The target was acyl-coenzyme A thioesterase 13 from Acytosteliaceae.

Target sequence: MSKPQNIKEKEEALFKLLDQWKGLTGFDSVMFKYLKMESIDHEKNSIIMSMTVPQELCNVLSTLHGGAMATLVDIVSSIAIISTDPSNMPPSVSVDLSISYAATAPLGETITIESLVYKIGKNLAFSDTTIYNSKKKKITQKHKDKIFANT

Starting binder sequence: GEEEMRKMIREMIPFTESEIAKAKIAKPLAKEDLAGAGGEDAEFYRNIIEEFQENIEEKEAMLEFLEELLS

Backbone model:
Amino acid sequence: MSKPQNIKEKEEALFKLLDQWKGLTGFDSVMFKYLKMESIDHEKNSIIMSMTVPQELCNVLSTLHGGAMATLVDIVSSIAIISTDPSNMPPSVSVDLSISYAATAPLGETITIESLVYKIGKNLAFSDTTIYNSKKKKITQKHKDKIFANT
Amino acid sequence: GEEEMRKMIREMIPFTESEIAKAKIAKPLAKEDLAGAGGEDAEFYRNIIEEFQENIEEKEAMLEFLEELLS
């Protein structure tokens, strides 16, 4: 069975935006180089992305750097929010309420980043983003959700 | 030493100011979203507005403390 036309159009628009972002330079562009979309759930407004931890994102102990984890949460939550309406979601300011870190992942481990958009208002959207290691254990633990100001 | 600590505090101030500015932009946007909401959504936005206000107050107090350390 083919996907509904509306869903197909949303996915096409999203992947077009992601391709444009992969061509950008800067710190965030490094993340897009390694991120892979695993699934998009248009009914739950959630996405699952993955990454095999590359050397570029590791600290001196060869584990995923805390700053890289924060950047991954920011990027994947932004992608999740945009994926709800890719043709009409302009770039927005991100205002984080809370992010906590429980563990890390070593070089070469495949991590999974899940993001769920649970509230979309006229101006703000809210997401709940979690990173898991290859054994499905959380390596981030959040207390409050990420907020986007849609301007 | 003291000079290294002062340098770190000087770097923390603009970061803290940026976080305050972002929250002050987000709060009125949440009030706009509340105006169009009813029921459970209205309560959600009222709670979010309160959380933004608490966050602003906490960071303003931190900023004041950091500035006192440099004085």

All structures and binding effects described here were predicted by computation, and none should be taken as an experimental finding.

The first mutant combined Glu51Arg and Phe52Leu in the binder's second helix, and with them the target was predicted to be held more tightly. Glu51 had only grazed the target's Leu97, whereas arginine lay against that leucine and formed a salt bridge with the target's Asp145. Leu52 kept the phenylalanine's contacts with the target's Leu97 and Ile147. The new charge pair was the likelier source of the gain, although the substitutions were not tested apart. This mutant became the current lead.

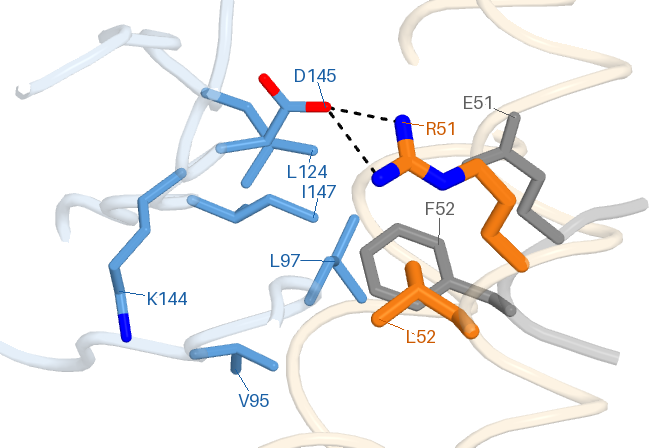
Glu51Arg and Phe52Leu near the target's Leu97, Asp145 and Ile147, with old side chains in gray, new ones in orange and target residues in blue. The close-ups each come from a single predicted structure, whose polar contacts are dashed; the text counts only contacts that most of the models share.

For the mutant adding Asp33Met in the first helix and Asn55Phe in the second, the predicted affinity improved. Asp33 had hydrogen-bonded to the target's Asn123 and to the backbone of Asn123 and Leu124. Methionine gave up those bonds and rested on the target's Gly121 and Lys122. Asn55 had scarcely reached the target's Asp96 and Leu97, but phenylalanine settled against Val95 and Leu97. Elsewhere, the binder's Glu32 lost its hydrogen bond to Asn123 and Leu52 lost touch with Leu97, while Tyr45 gained contact with the target's Lys119 and Arg51 packed against Asp145. Added nonpolar packing may have outweighed the lost bonds. Both substitutions were carried forward.

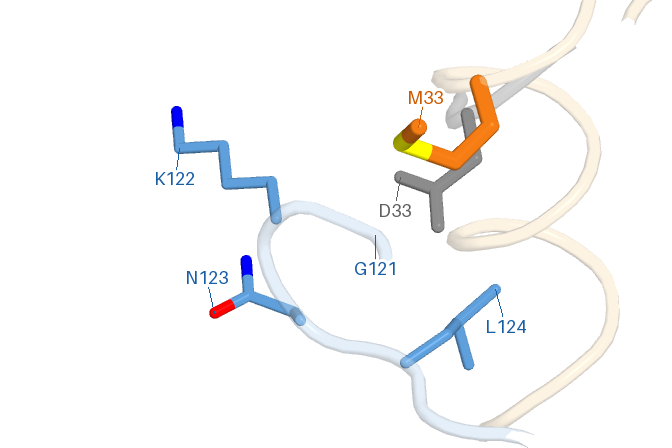
Asp33Met beside the target's Gly121, Lys122, Asn123 and Leu124.

Next came Tyr45Trp, in the second helix, which lowered the computed affinity relative to the current lead. Tyrosine had lain against the target's Lys119 and Phe126, and tryptophan kept both while also reaching Leu124. The contacts therefore did not explain the decline, though the larger ring may have fitted less comfortably. Tyr45 was retained.

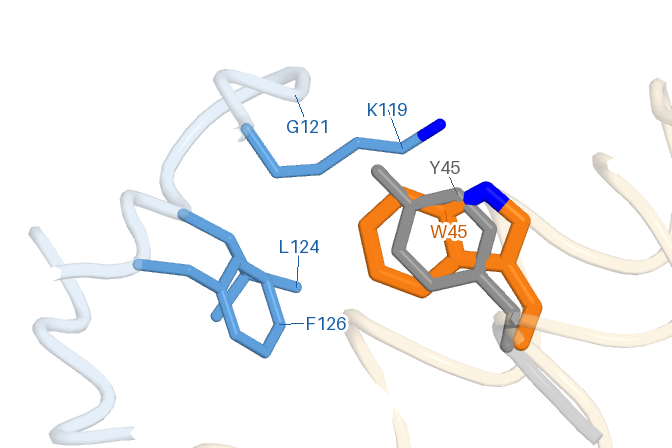
Tyr45Trp with the target's Lys119, Leu124 and Phe126.

The Leu29Trp and Met33Asn mutant, altered only in the first helix, appeared in the model to have lower affinity than the current lead. Leu29 had touched the target's Asn123 and Leu124, and tryptophan extended this to Ala149 and Thr151. Asn33 stayed against the target's Gly121 and Lys122 and added a hydrogen bond to the Lys122 backbone. These additions gave no evident reason for the loss, and neither substitution could be singled out. Both were dropped.

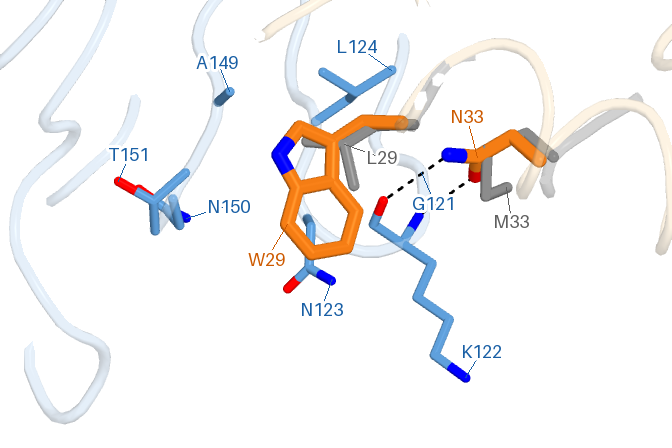
Leu29Trp and Met33Asn among the target's Gly121, Lys122, Asn123, Leu124, Ala149 and Thr151.

The form of the binder carrying Leu29Trp and Phe44Val was predicted to grip the target far less tightly. It could not be placed reliably on the target, so its contacts were unknown. In the current lead, Phe44 of the second helix sat against the target's Tyr118, Lys119 and Phe126, a patch whose aromatic rings and lysine methylenes suit a broad, flat side chain. Since Trp29 had been compatible with a defined complex in the previous mutant, suspicion fell mainly on the small valine. The pair was discarded.

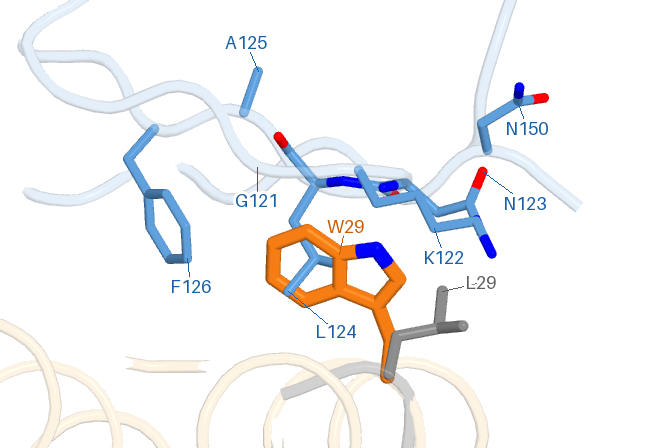
Leu29Trp, laid onto the earlier design's pose, near the target's Asn123, Leu124 and Asn150.

Leu29Arg together with Leu52Glu seemed to hurt predicted binding severely, and no dependable arrangement of the complex emerged. The binder's Leu29 had covered the target's Asn123 and Leu124, and its Leu52 had covered Ile147. Each substitution put a charge where a hydrocarbon side chain had met a nonpolar partner. Stripping water from such charges is costly, which may have been the trouble at either site or both. Neither was kept.

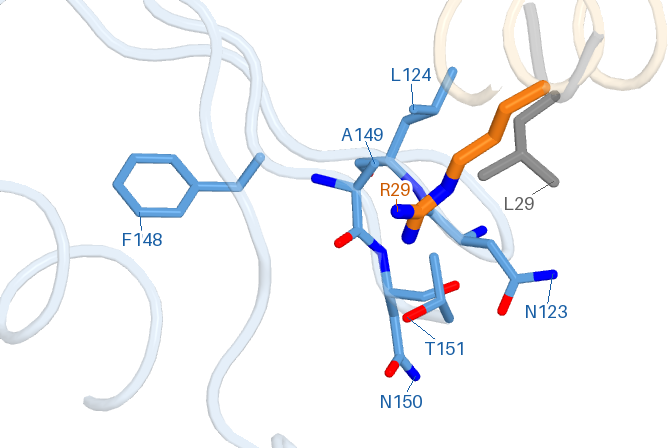
Leu29Arg, superimposed on the earlier design's pose, with the target's Asn123, Leu124 and Ala149.

With Phe44His and Tyr45Ala adopted, the target was expected to be held much more weakly, and the mutant's position on it was uncertain. These neighboring binder rings had shared the target's Lys119 and Phe126, with Phe44 also touching Tyr118. Histidine is smaller and more polar than phenylalanine, and alanine has no ring at all, so together they probably left much of that patch uncovered. The current lead stood.

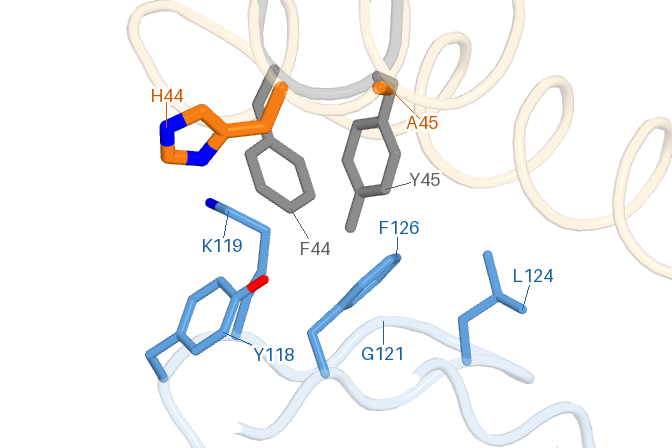
Phe44His and Tyr45Ala, laid onto the earlier design's pose, facing the target's Tyr118, Lys119 and Phe126.

For the Met33Asp and Arg51Glu mutant, which restored the starting residues at both positions, the modelled affinity declined. Asp33 recovered its hydrogen bonds to the target's Asn123 and to the backbone of Asn123 and Leu124, and the binder's Glu32 bonded to Asn123 again. Glu51, however, lost the salt bridge with the target's Asp145 and only brushed Leu97 and Lys144. The recovered bonds apparently did not make up for what methionine and arginine had jointly supplied, so Met33 and Arg51 stayed.

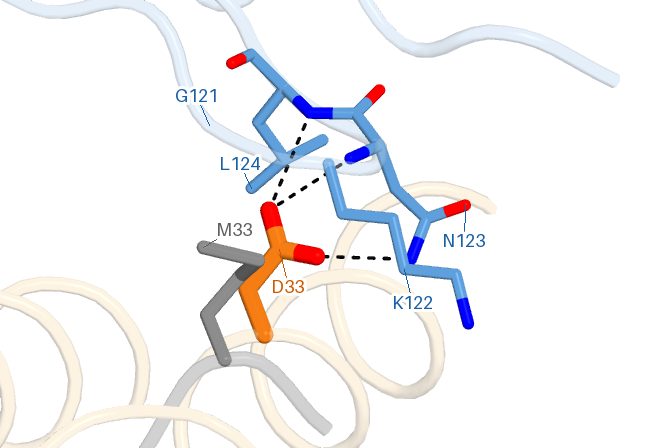
Met33Asp next to the target's Gly121, Lys122, Asn123 and Leu124.

Phe44Glu was then considered alone. It lowered the predicted affinity sharply relative to the current lead, leaving no trustworthy model of the complex. Glutamate might in principle have paired with the target's Lys119, but it could not reproduce the ring's packing against Tyr118 and Phe126. This substitution isolated position 44, and it supported the inference that losing the phenylalanine had also harmed the earlier valine and histidine mutants. It was rejected.

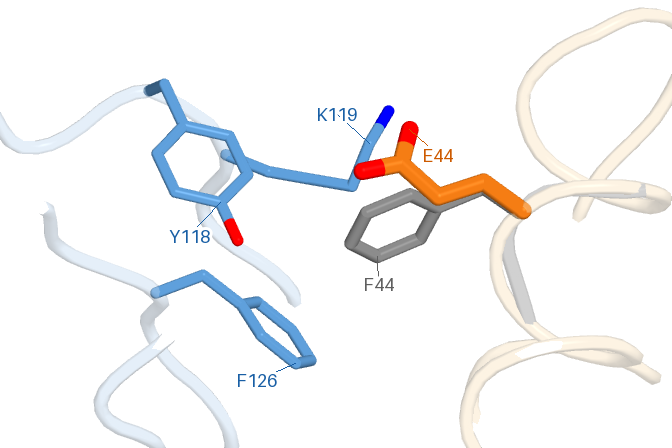
Phe44Glu, placed on the earlier design's pose, with the target's Tyr118, Lys119 and Phe126.

The Leu29Tyr mutant's computed affinity was seemingly higher than that of the current lead. Tyrosine kept leucine's contacts with the target's Asn123 and Leu124, reached across to Ala149 and Asn150, and hydrogen-bonded to the Asn150 backbone. Nearby, the binder's Glu32 gained a salt bridge with the target's Lys122. Tryptophan had also reached Ala149, without that backbone bond, so the benefit plausibly came from a ring with a well-placed hydroxyl more than from bulk. This mutant became the current lead.

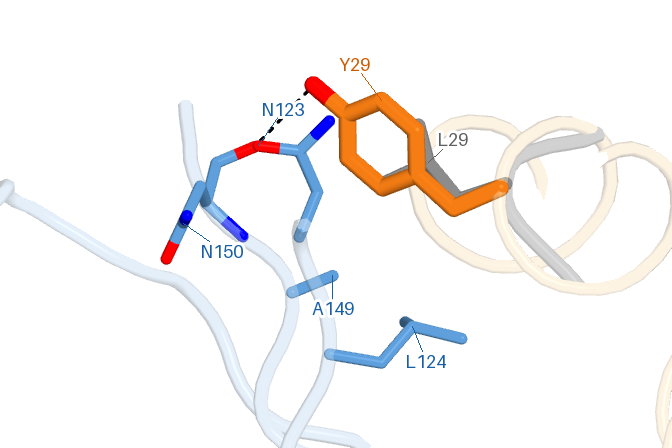
Leu29Tyr with the target's Asn123, Leu124, Ala149 and Asn150.

The Ile25Glu form of the binder was modelled as gripping the target far less tightly, and it found no well-defined place on the surface. Ile25, one turn before Tyr29 in the first helix, had packed against Val93 on a target strand. The contact looked modest, but a carboxylate is a poor partner for valine, and this single change suggested that the position needed to be nonpolar. Ile25 remained.

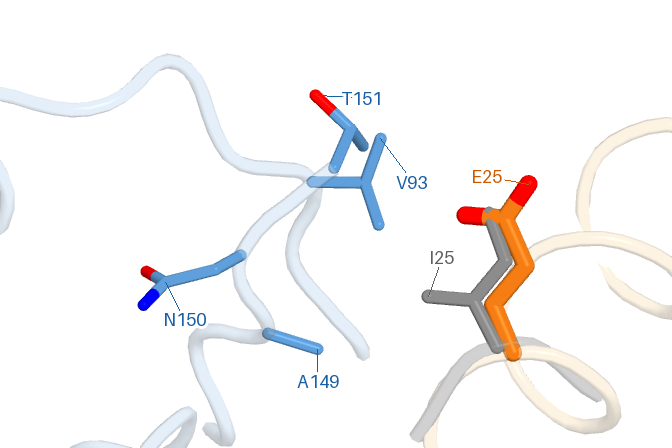
Ile25Glu, laid onto the earlier design's pose, near the target's Val93, Ala149 and Thr151.

Ile25Thr combined with Tyr29Gly appeared very damaging to predicted binding, and the resulting pose was too uncertain to interpret. Threonine offered the target's Val93 a smaller, more polar partner than isoleucine. Glycine removed the ring that had spanned the target's Asn123, Leu124, Ala149 and Asn150, along with its hydrogen bond, and it also tends to destabilize helices. Either change could have been responsible, and neither went forward.

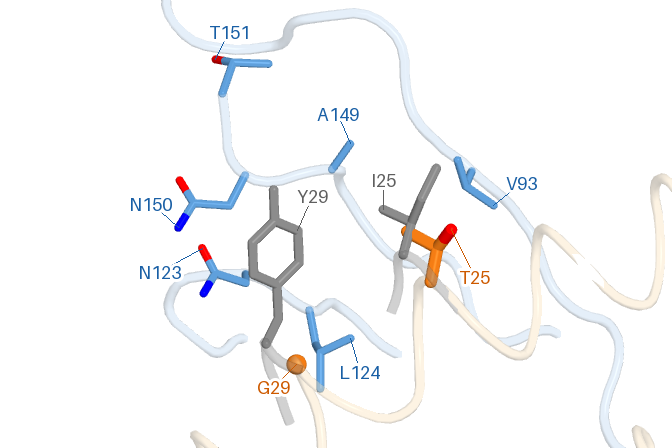
Ile25Thr and Tyr29Gly with the target's Val93, Asn123, Leu124, Ala149 and Asn150.

When Phe44Val and Leu52Ile were introduced, the predicted hold on the target became much weaker, with no reliable bound structure. Valine again removed the ring from the target's Tyr118, Lys119 and Phe126. Isoleucine preserved the nonpolar character that Leu52 had presented to the target's Ile147, although its branching close to the backbone is less favorable in a helix. Given the earlier results at position 44, this mutant said little about Ile52 itself. It was set aside.

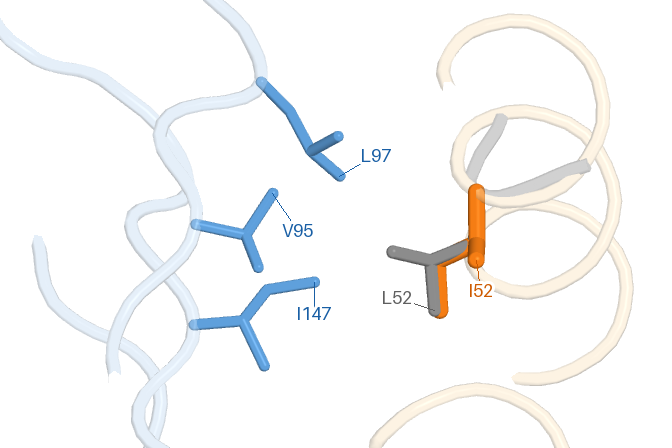
Leu52Ile, superimposed on the earlier design's pose, beside the target's Val95, Leu97 and Ile147.

For the Ala26Glu and Phe55Arg mutant, the computed affinity fell steeply, and its docking could not be established. Ala26, in the first helix, had been in only light contact with the target's Leu124, Ile147 and Ala149, so glutamate would have pushed a larger, charged group toward a nonpolar surface. Arginine replaced the ring that had covered the target's Val95 and Leu97. Both were plausible mismatches, and their shares could not be separated. The current lead was unchanged.

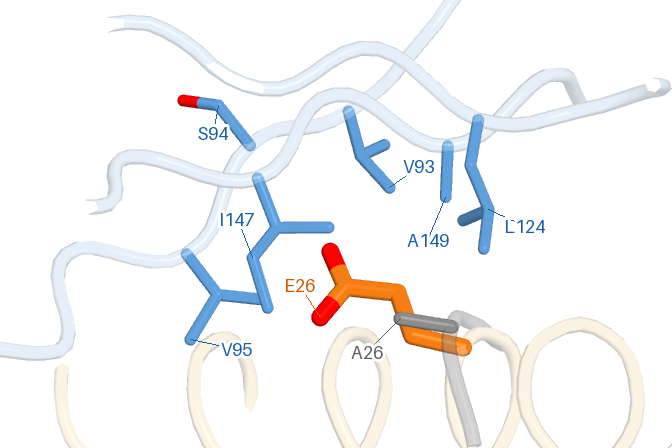
Ala26Glu, laid onto the earlier design's pose, with the target's Val95, Leu124, Ile147 and Ala149.

Arg51Val, taken by itself, greatly lowered the expected affinity relative to the current lead and left the complex unresolved. Valine could not form arginine's salt bridge with the target's Asp145 and was probably too short to match its packing on Leu97. Yet earlier designs with Glu51 had docked without that bridge, so its loss was unlikely to be the whole explanation. Valine's poor helix-forming tendency may have contributed. Arg51 was kept.

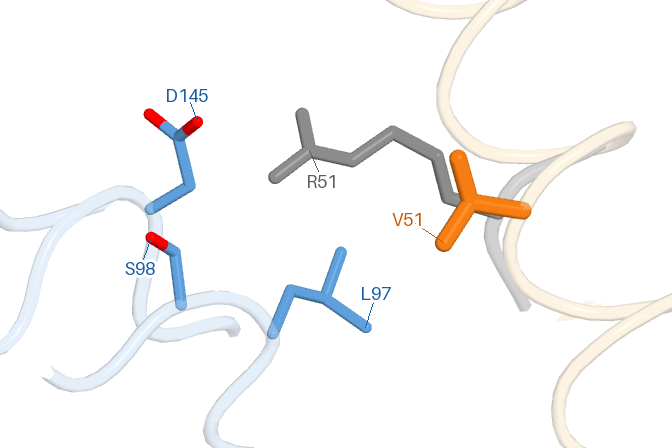
Arg51Val, placed on the earlier design's pose, near the target's Leu97, Ser98 and Asp145.

The Ala26Gly mutant seemingly had far lower predicted affinity than the current lead, and the model could not settle on how it bound. Alanine's faint contacts with the target's Leu124, Ile147 and Ala149 hardly accounted for so large a loss. Its methyl group may have filled a small space, or glycine may have loosened the helix carrying the binder's Ile25 and Tyr29. Ala26 stayed.

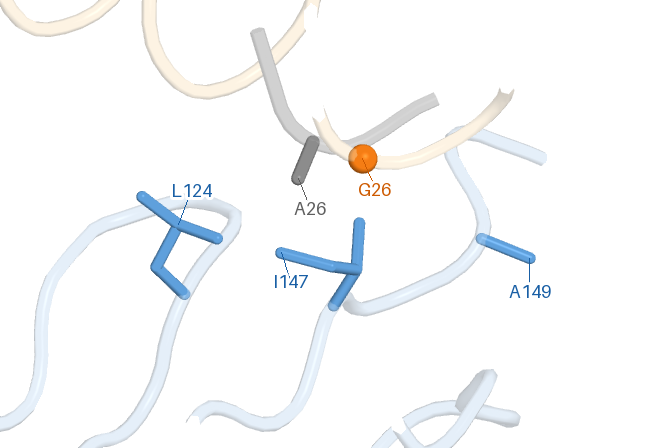
Ala26Gly opposite the target's Leu124, Ile147 and Ala149.

The form bearing Met33Tyr and Phe44Ile was predicted to grip the target much less tightly, and it yielded no credible pose. Tyrosine put a rigid ring where flexible methionine had lain along the target's Gly121 and Lys122. Isoleucine kept position 44 hydrophobic but offered no aromatic face to the target's Tyr118, Lys119 and Phe126. The result matched every other replacement of Phe44, so Tyr33 could not be judged separately. Neither was adopted.

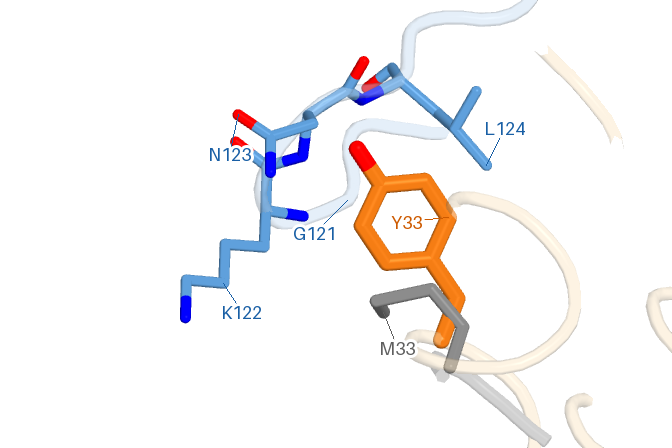
Met33Tyr, laid onto the earlier design's pose, beside the target's Gly121, Lys122, Asn123 and Leu124.

The best design overall carried Leu29Tyr, Asp33Met, Glu51Arg, Phe52Leu and Asn55Phe. It was predicted to bind far better than the starting binder, with a confidently modelled interface.

Final binder sequence: GEEEMRKMIREMIPFTESEIAKAKIAKPYAKEMLAGAGGEDAEFYRNIIERLQEFIEEKEAMLEFLEELLS

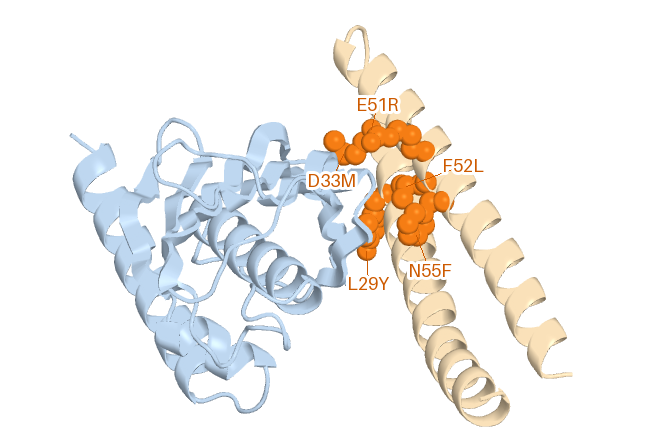
The whole final complex, with the target in pale blue, the binder in pale orange and the side chains that differ from the start as orange spheres.

The predictions favored two helices laying mostly nonpolar side chains across the target's strands and adjoining loops. On the binder's first helix, they favored a hydrophobic Ile25 against the target's Val93, which Lys22 also touched, and a small, helix-forming Ala26 facing Leu124, Ile147 and Ala149. Position 29 did best as tyrosine, reaching from the target's Leu124 to the Asn150 backbone. Met33 lay along the target's Gly121 and Lys122, though its benefit was never isolated.

On the second helix, the predictions favored Phe44 against the target's Tyr118, Lys119 and Phe126, and every mutant that replaced it fared far worse. Tyr45 and Ile48 completed the cover of Phe126. Nonpolar Leu52 on the target's Ile147 and aromatic Phe55 on Val95 and Leu97 each arrived with another substitution, so their individual value was less certain. Charges were favored where they had partners: the binder's Arg51 with the target's Asp145, and, though never varied, Glu32 with Lys122 and Asp41 with Lys119.

The predictions argued against glutamate at binder positions 25 and 44, glycine at 26, valine at 51 and tryptophan at 45. On the weaker evidence of paired substitutions, they also disfavored charges at 26, 29, 52 and 55. Extra contacts alone were no guide to predicted affinity, and the designs that prevailed kept their nonpolar packing intact while placing polar groups where the target offered a partner.